Designing a minibinder for a Bacillaceae general stress protein

The target was a general stress protein from the bacterial family Bacillaceae, with this sequence: MKQIHSIEEFNSILEEKSPAFLLKHSTTCPVSQAAYEEYESFTSSNSSVPAYFLTVQDARPVSNHVAEEYHIKHESPQAILFLNKDVVWHASHWKITEDSLAKAVSENS

The binding site included a loop and the helix following it, from T27 to E38, where nonpolar P30, V31 and A34 lead on to acidic E37 and E38. Q57 and a second stretch, holding H93, W94 and the acidic pair E98 and D99, also contributed.

The starting design was a helical minibinder of 77 residues: SSKYSKRERIYRIRNWTLKMVEKGEGNPDEMIKSIRVFLEMLEEELEAGEEGELSEEELEEFKSTMEAALEFYKSLQ

Modelled complex:
């Protein structure tokens, strides 16, 4: 999975990839670290959906942009599945698991 | 299938939080938010009763420990 840093990178991903995952991650938060480990484990075993992440500390403008454009309450950690430039699934906190990520792909592919 | 059970995930979050408290690490505002989210998770597990993977005794001990961690970071604000 790949880290993004800018709105331009985010927009390019949505233009070039469908479906695609984005994780909003907080590097100093144990709950977010637990979610990051689930996300990394899932995406390393399931390469069919491109997976990206941002850290809120580095890319707050991107995090805010996503919340505003897609009308999703900002949370960290938060995993989001995009399909055809639209949000089709999201989950936050302890609900981010390998199983919930796999189910999201299965139900929205 | 998930790599970690719910029990394992709860222990990992608890242990990491305690390690950060022991070292005095982490941004206080971010740690407070993280601990509050974890306390909500523990409360949900208590409400699950016998179907939960942790005992009521474990969960109450974890809640007490996390409340102490919360007060530690509040004192640093």
């Amino acid at each position: 999975m790949k880290q993004i840093h800018s709105i331009e990178e985010f927009n390019s991903i949505l233009e070039e990839k469908s479906p695609a995952f984005l994780l909003k991650h907080s590097t100093t938060c144990p709950v977010s670290q637990a979610a990051y480990e689930e996300y990394e484990s899932f995406t390393s075993s399931n390469s069919s959906v491109p997976a990206y992440f941002l850290t809120v500390q580095d890319a707050r403008p991107v995090s805010n942009h996503v919340a505003e454009e897609y009308h999703i309450k900002h949370e960290s950690p938060q995993a989001i599945l995009f399909l055809n430039k639209d949000v089709v699934w999201h989950a936050s906190h302890w609900k981010i698991t390998e199983d919930s990520l796999a189910k999201a792909v299965s139900e929205n592919s | 299938s998930s790599k970690y059970s719910k029990r394992e995930r709860i222990y990992r979050i608890r242990n990491w939080t305690l390690k950060m408290v022991e070292k005095g690490e982490g941004n206080p505002d971010e740690m407070i938010k993280s601990i509050r989210v974890f306390l909500e998770m523990l409360e949900e597990e208590l409400e699950a009763g016998e179907e939960g993977e942790l005992s009521e005794e474990e969960l109450e001990e974890f809640k007490s420990t996390m409340e102490a961690a919360l007060e530690f970071y509040k004192s640093l604000q």

Its N-terminal loop reached the target's E38, E98 and D99, its first helix lay along P30 to E38, and its second helix ran from the target's T28 across to W94. Each mutant was made from the running best, the top design up to that point. All structures and outcomes here came from computational prediction, and none was measured.

Applied to the starting design, T65E was predicted to be about neutral for binding. Position 65 sits in the binder's third helix, and neither threonine nor glutamate kept up any contact with the target. Elsewhere, the binder's S2 lost a backbone hydrogen bond to the target's D99. The starting design remained the running best.

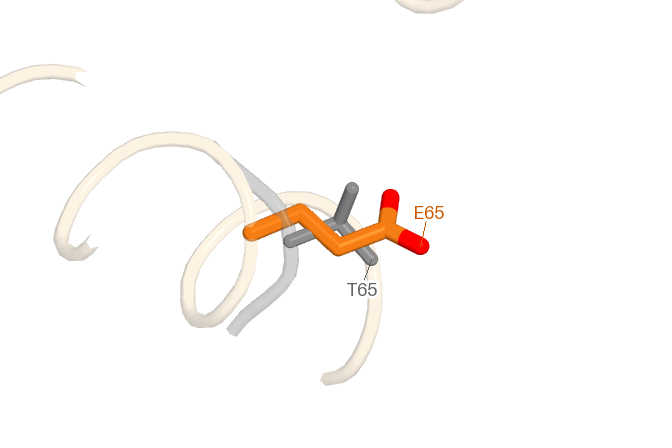
The T65E mutation, with no target residue near enough to draw; close-ups show the old side chain in gray, the new one in orange and target residues in blue. In every panel, a dashed line is a polar contact in that particular model; the text counts only contacts that most of the models share.

S34D came out of the prediction as probably a worse binder. The serine, in the second helix, had rested against the target's C29 and hydrogen-bonded to the backbone of V31. With aspartate, the binder could not be placed reliably, leaving no contacts to explain the loss. The mutation was set aside.

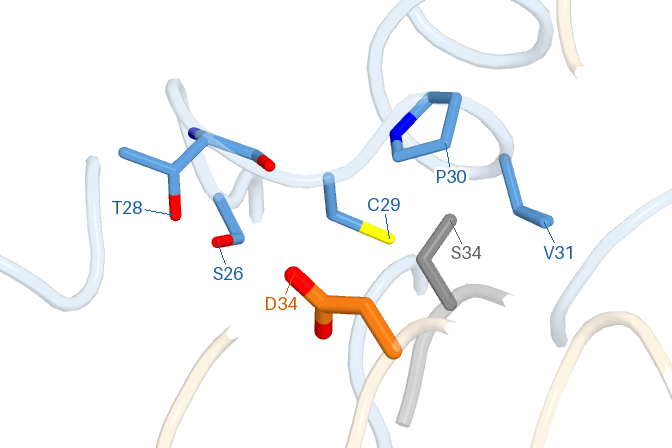
S34D beside the target's S26, T28, C29, P30 and V31.

The computed verdict on E40K was reduced binding. This second-helix glutamate had only grazed the target's W94, yet reversing its charge left the binder's position uncertain. So faint a contact did not account for the result, and the starting design stayed.

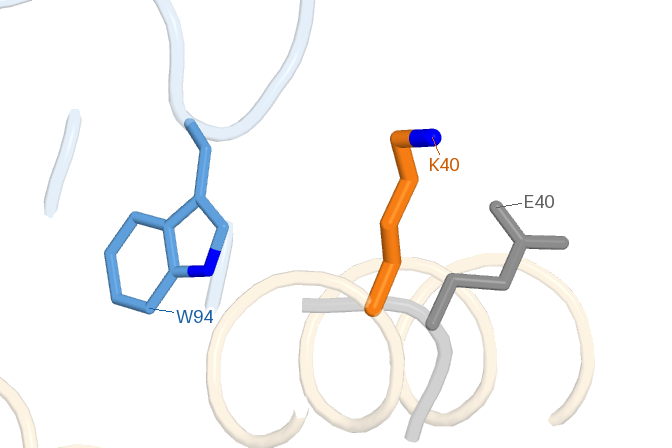
E40K beside the target's W94.

Applied together, K3I and I13Y were predicted to disfavor binding. K3, in the N-terminal loop, had made a backbone hydrogen bond to the target's E98, while I13, in the first helix, leaned on the target's A34. No convincing complex formed, and the pair was dropped. Tyrosine may have been too bulky, though either mutation could have been responsible.

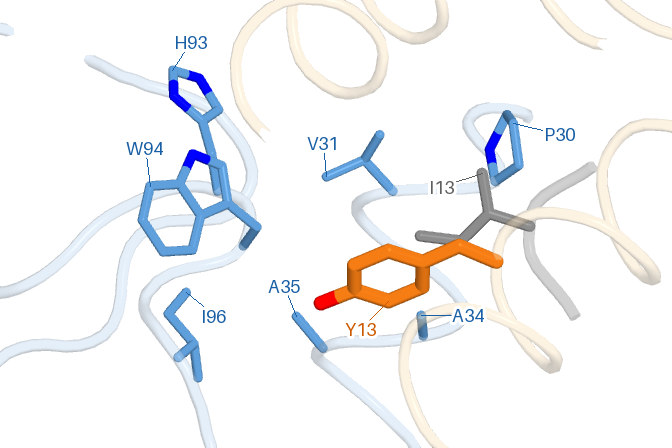
I13Y among target residues including P30, V31, A34 and W94.

W16R with E40K was modelled as probably a better binder. In the first helix, R16 kept the tryptophan's packing against the target's P30 and Q33 and added a salt bridge to E37. K40 had no lasting target contact, and the binder's E30 lost its hydrogen bond to the target's S26. Since E40K alone had hurt, W16R was the likelier source of the gain: arginine can lay its hydrocarbon stem against a proline while its charged tip reaches an acid. Both mutations entered the running best.

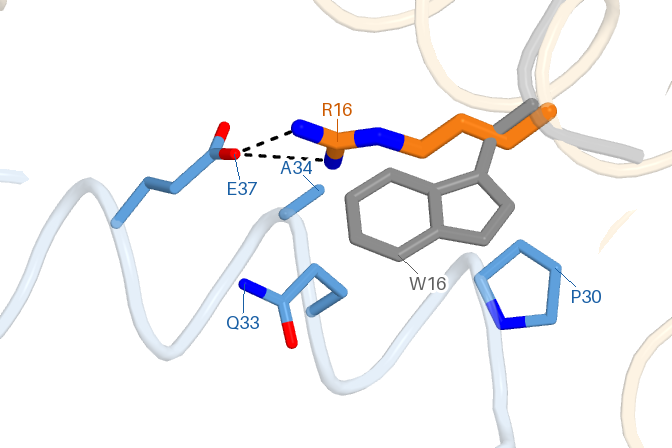
W16R with the target's P30, Q33, A34 and E37.

The verdict on I13D was greatly reduced predicted binding. In the running best, the isoleucine nestled against the target's V31 and A34, whereas the mutant had no dependable binding arrangement. Putting a carboxylate against these nonpolar side chains probably meant stripping it of water with little in return. I13 stayed.

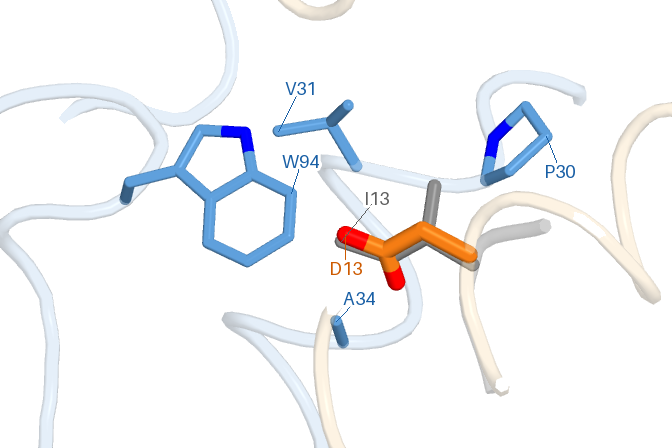
I13D with the target's P30, V31, A34 and W94.

Applied to the running best, M41Y was predicted to strongly disfavor binding. This second-helix methionine had lain against the target's W94, and with tyrosine the model could not settle on a complex. A flexible side chain may mold itself to the tryptophan in a way that a rigid ring cannot. M41 was retained.

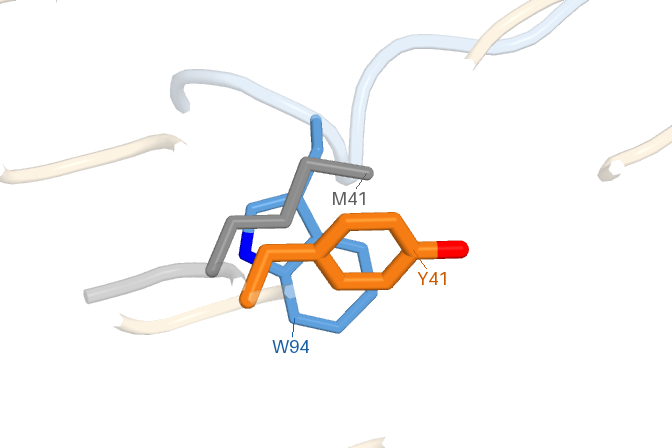
M41Y next to the target's W94.

S34D, now on the design carrying R16 and K40, was computed to be probably a better binder. Here the serine had touched only the target's C29, while aspartate fitted against C29, P30 and V31 and hydrogen-bonded to the V31 backbone. The binder's E30 also gained packing and a hydrogen bond with the target's Q57, and the binder's F38 met V31. The target's V31 lies near the start of a helix, where free backbone NH groups often welcome a negative charge. Given the earlier loss with the same mutation, that benefit seemed to depend on the rest of the binder, perhaps on R16 anchoring it nearby. D34 was carried forward.

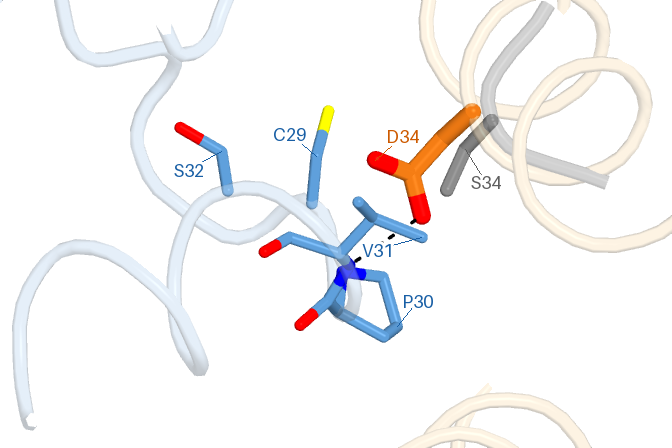
S34D with the target's C29, P30, V31 and S32.

For S2H with R16W, the modelled verdict was sharply reduced binding. The pair removed the serine that hydrogen-bonded to the target's E38 and the arginine that paired with E37, and no trustworthy complex remained. This fitted a role for the salt bridge, although the two effects could not be separated. Neither mutation was kept.

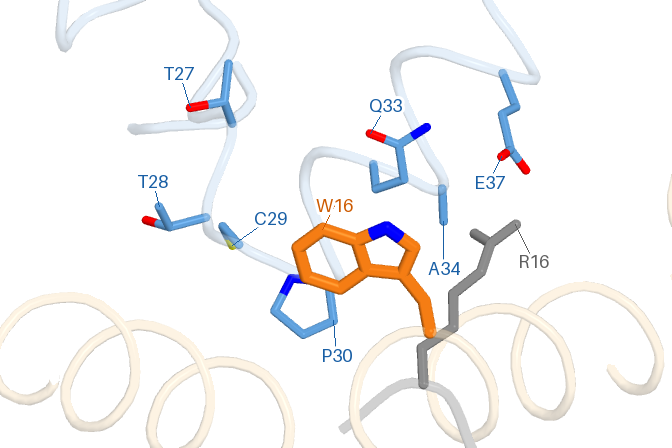
R16W near target residues including P30, Q33, A34 and E37.

On the running best, S1Q was predicted to disfavor binding. The terminal serine had only brushed the target's E98 and D99, and glutamine gained a backbone hydrogen bond to D99. However, the binder's V37 and E44 both lost their packing against the target's W94, which may have outweighed the new bond. S1 stayed.

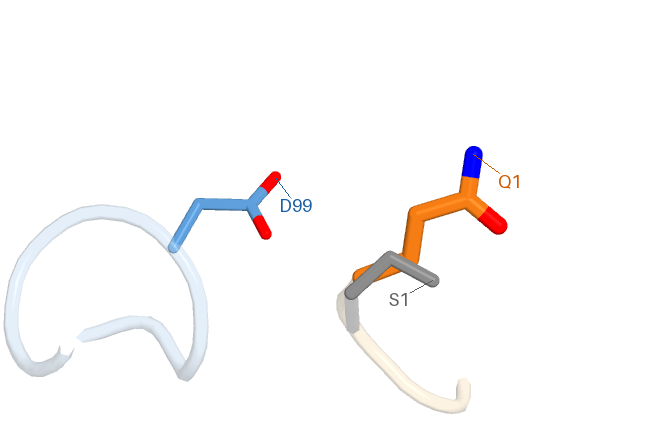
S1Q beside the target's D99.

D34N was modelled as probably a much worse binder. Asparagine kept the hydrogen bond to the target's V31 backbone and still touched C29 and V31, but no longer P30. The binder's M20 also lost contact with the target's T28, and its E30 let go of Q57. Because asparagine is close to aspartate in shape but neutral, the result suggested that charge mattered in this setting. D34 was retained.

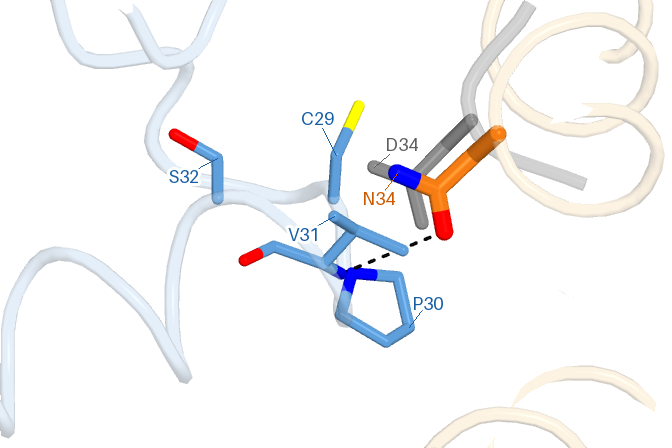
D34N with the target's C29, P30, V31 and S32.

The computed verdict on K3L with I13F was greatly reduced binding. K3 had bonded through its backbone to the target's E98, and I13 by now sat against the target's P30, V31 and A34. The mutant could not be positioned with confidence and was discarded. An aromatic ring at position 13 may again have caused crowding, but the change at position 3 clouded that reading.

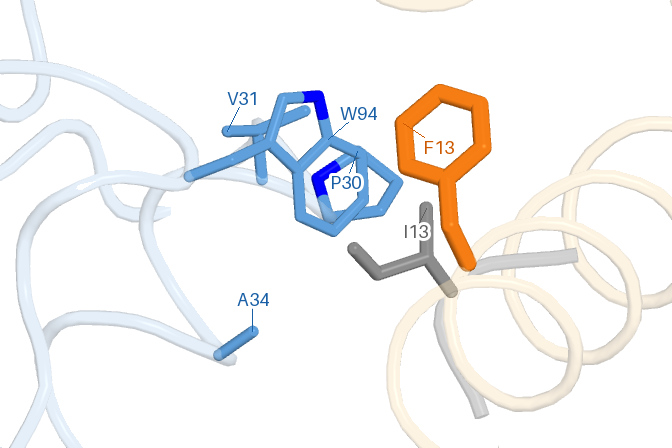
I13F with the target's P30, V31, A34 and W94.

Applied alone to the running best, I13M was predicted to strongly disfavor binding. The isoleucine's fit against the target's P30, V31 and A34 gave way to an uncertain complex. Methionine is also hydrophobic, so this patch appeared to need the compact, branched shape of isoleucine as well. I13 stayed.

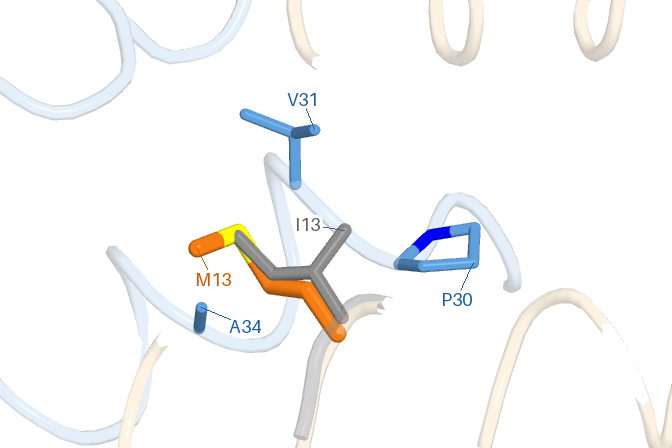
I13M facing the target's P30, V31 and A34.

R9M came out of the modelling as probably a far worse binder. This first-helix arginine had lain against the target's E38, and methionine yielded no reliable placement. It offered a long side chain without the positive charge, which suggested that attraction to this acidic area mattered even without a modelled salt bridge. R9 was kept.

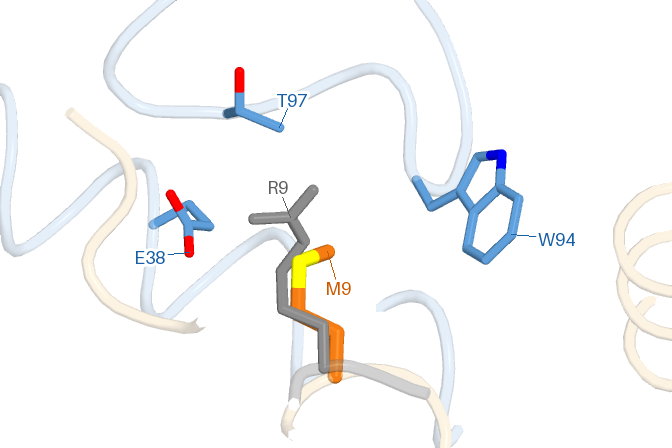
R9M with the target's E38, W94 and T97.

The verdict on R9P with T17K was much weaker predicted binding. R9 had contacted the target's E38, while T17, further along the first helix, just skimmed the target's P30. The mutant had no well-defined position and was rejected. Proline may have disturbed the helix besides removing the charge, and lysine may have crowded P30, but their shares were unknown.

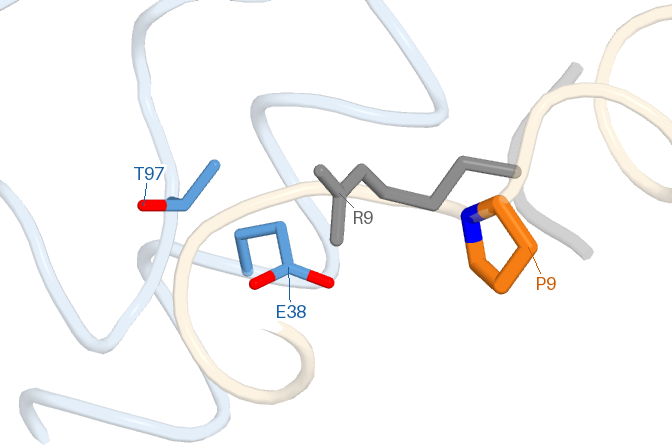
R9P laid onto the earlier design's pose, with the target's E38 and T97.

Applied to the running best, G52A was predicted to favor binding. Position 52 lies in the loop between the binder's second and third helices, and neither residue held any contact with the target, so the interface offered no explanation. Alanine allows fewer backbone conformations than glycine and may have steadied the fold. It joined the running best.

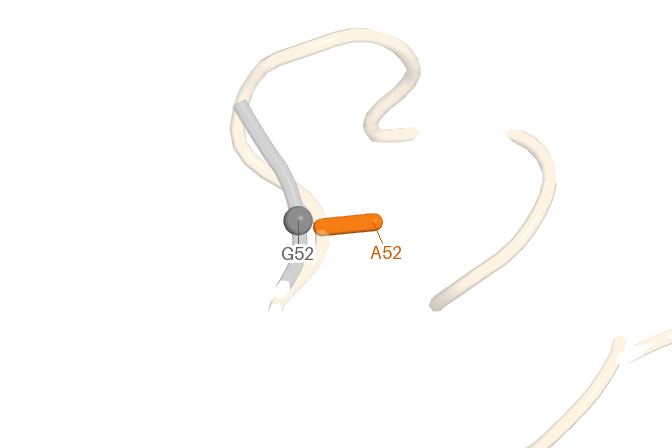
G52A, with no target residue close enough to draw.

R9S was computed to be probably a much worse binder. Serine had neither the reach nor the charge of the arginine that lay against the target's E38, and the complex became uncertain. As with the other replacements here, losing a long, positive side chain was a plausible cause. R9 stayed.

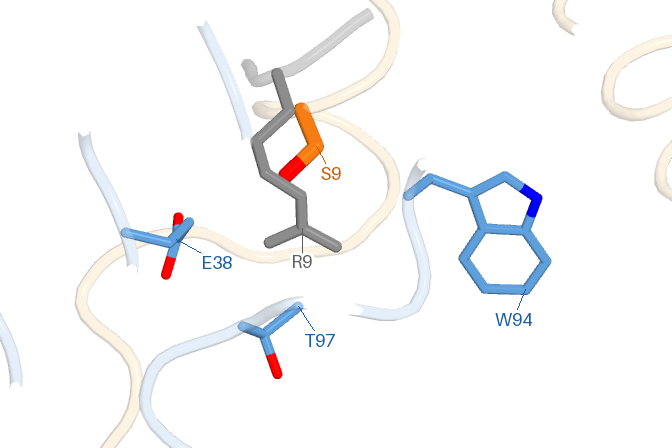
R9S with the target's E38, W94 and T97.

The predicted verdict on T65E, tried again on the current running best, was improved binding, and the mutation was kept. As before, neither residue engaged the target, so contacts did not explain why a once neutral change now helped. Glutamate generally suits a helix better than threonine does, which may have counted only alongside the intervening mutations.

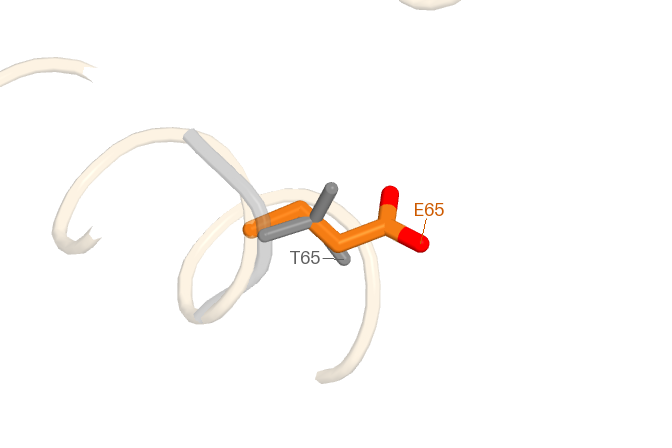
T65E, with no target residue within drawing range.

Applied together, F38L and E44Q were predicted to strongly disfavor binding. In the second helix, F38 had pressed against the target's V31, while E44 both touched and hydrogen-bonded to the target's W94. No credible complex emerged, and the pair was dropped. Leucine may have filled less space, or glutamine accepted the hydrogen bond less well, but neither was tested alone.

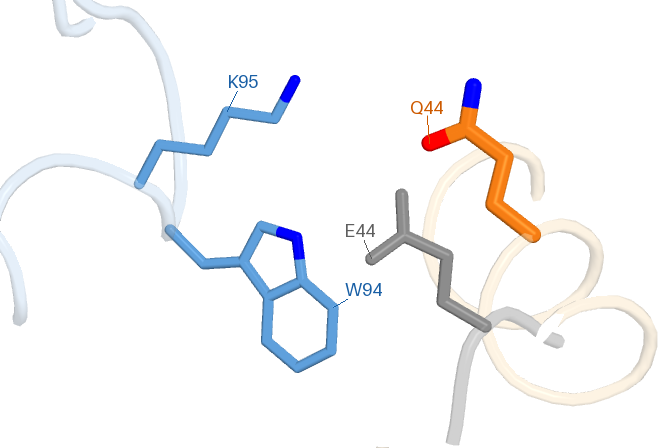
E44Q beside the target's W94 and K95.

The best design overall carried W16R, S34D, E40K, G52A and T65E. It was predicted to bind far better than the start, with a confidently modelled interface, and had this sequence: SSKYSKRERIYRIRNRTLKMVEKGEGNPDEMIKDIRVFLKMLEEELEAGEEAELSEEELEEFKSEMEAALEFYKSLQ

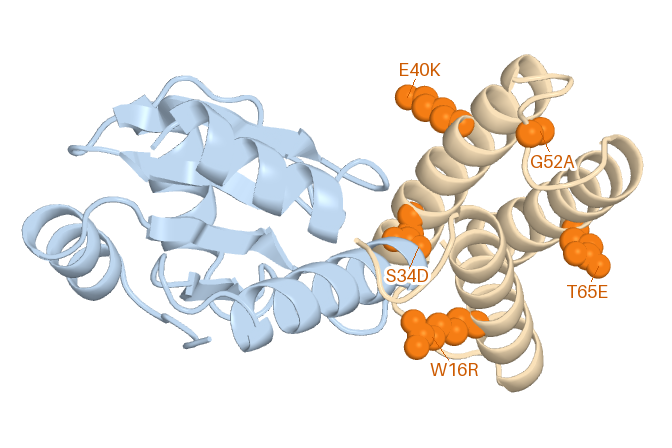
The whole final complex, with the target in pale blue, the binder in pale orange and the side chains that differ from the start as orange spheres.

Against this target, the predictions favored a closely fitted nonpolar center. The binder's I13 covered the target's P30, V31 and A34, with M20 and M31 also on P30 and F38 on V31. The target's W94 formed a second anchor, met by the binder's V37, K40, a flexible M41 and a hydrogen-bonding E44.

Around that center, they favored arginines at binder positions 9, 12 and 16, facing the target's acidic E37 and E38. Once R16 and K40 were present, they preferred aspartate at position 34 to serine or asparagine, next to the target's V31 backbone. Hydrogen bonds from the binder's E30 to the target's Q57, and from its first three residues to the target's E38, E98 and D99, held the edges. Away from the interface, A52 and then E65 helped for reasons the contacts did not reveal.

The predictions argued against removing the arginine at binder position 9, changing the shape or polarity of I13, neutralizing D34 or putting tyrosine at position 41. They also cautioned against dismissing a mutation after one try, since S34D and T65E were both favored only after other parts of the binder had changed.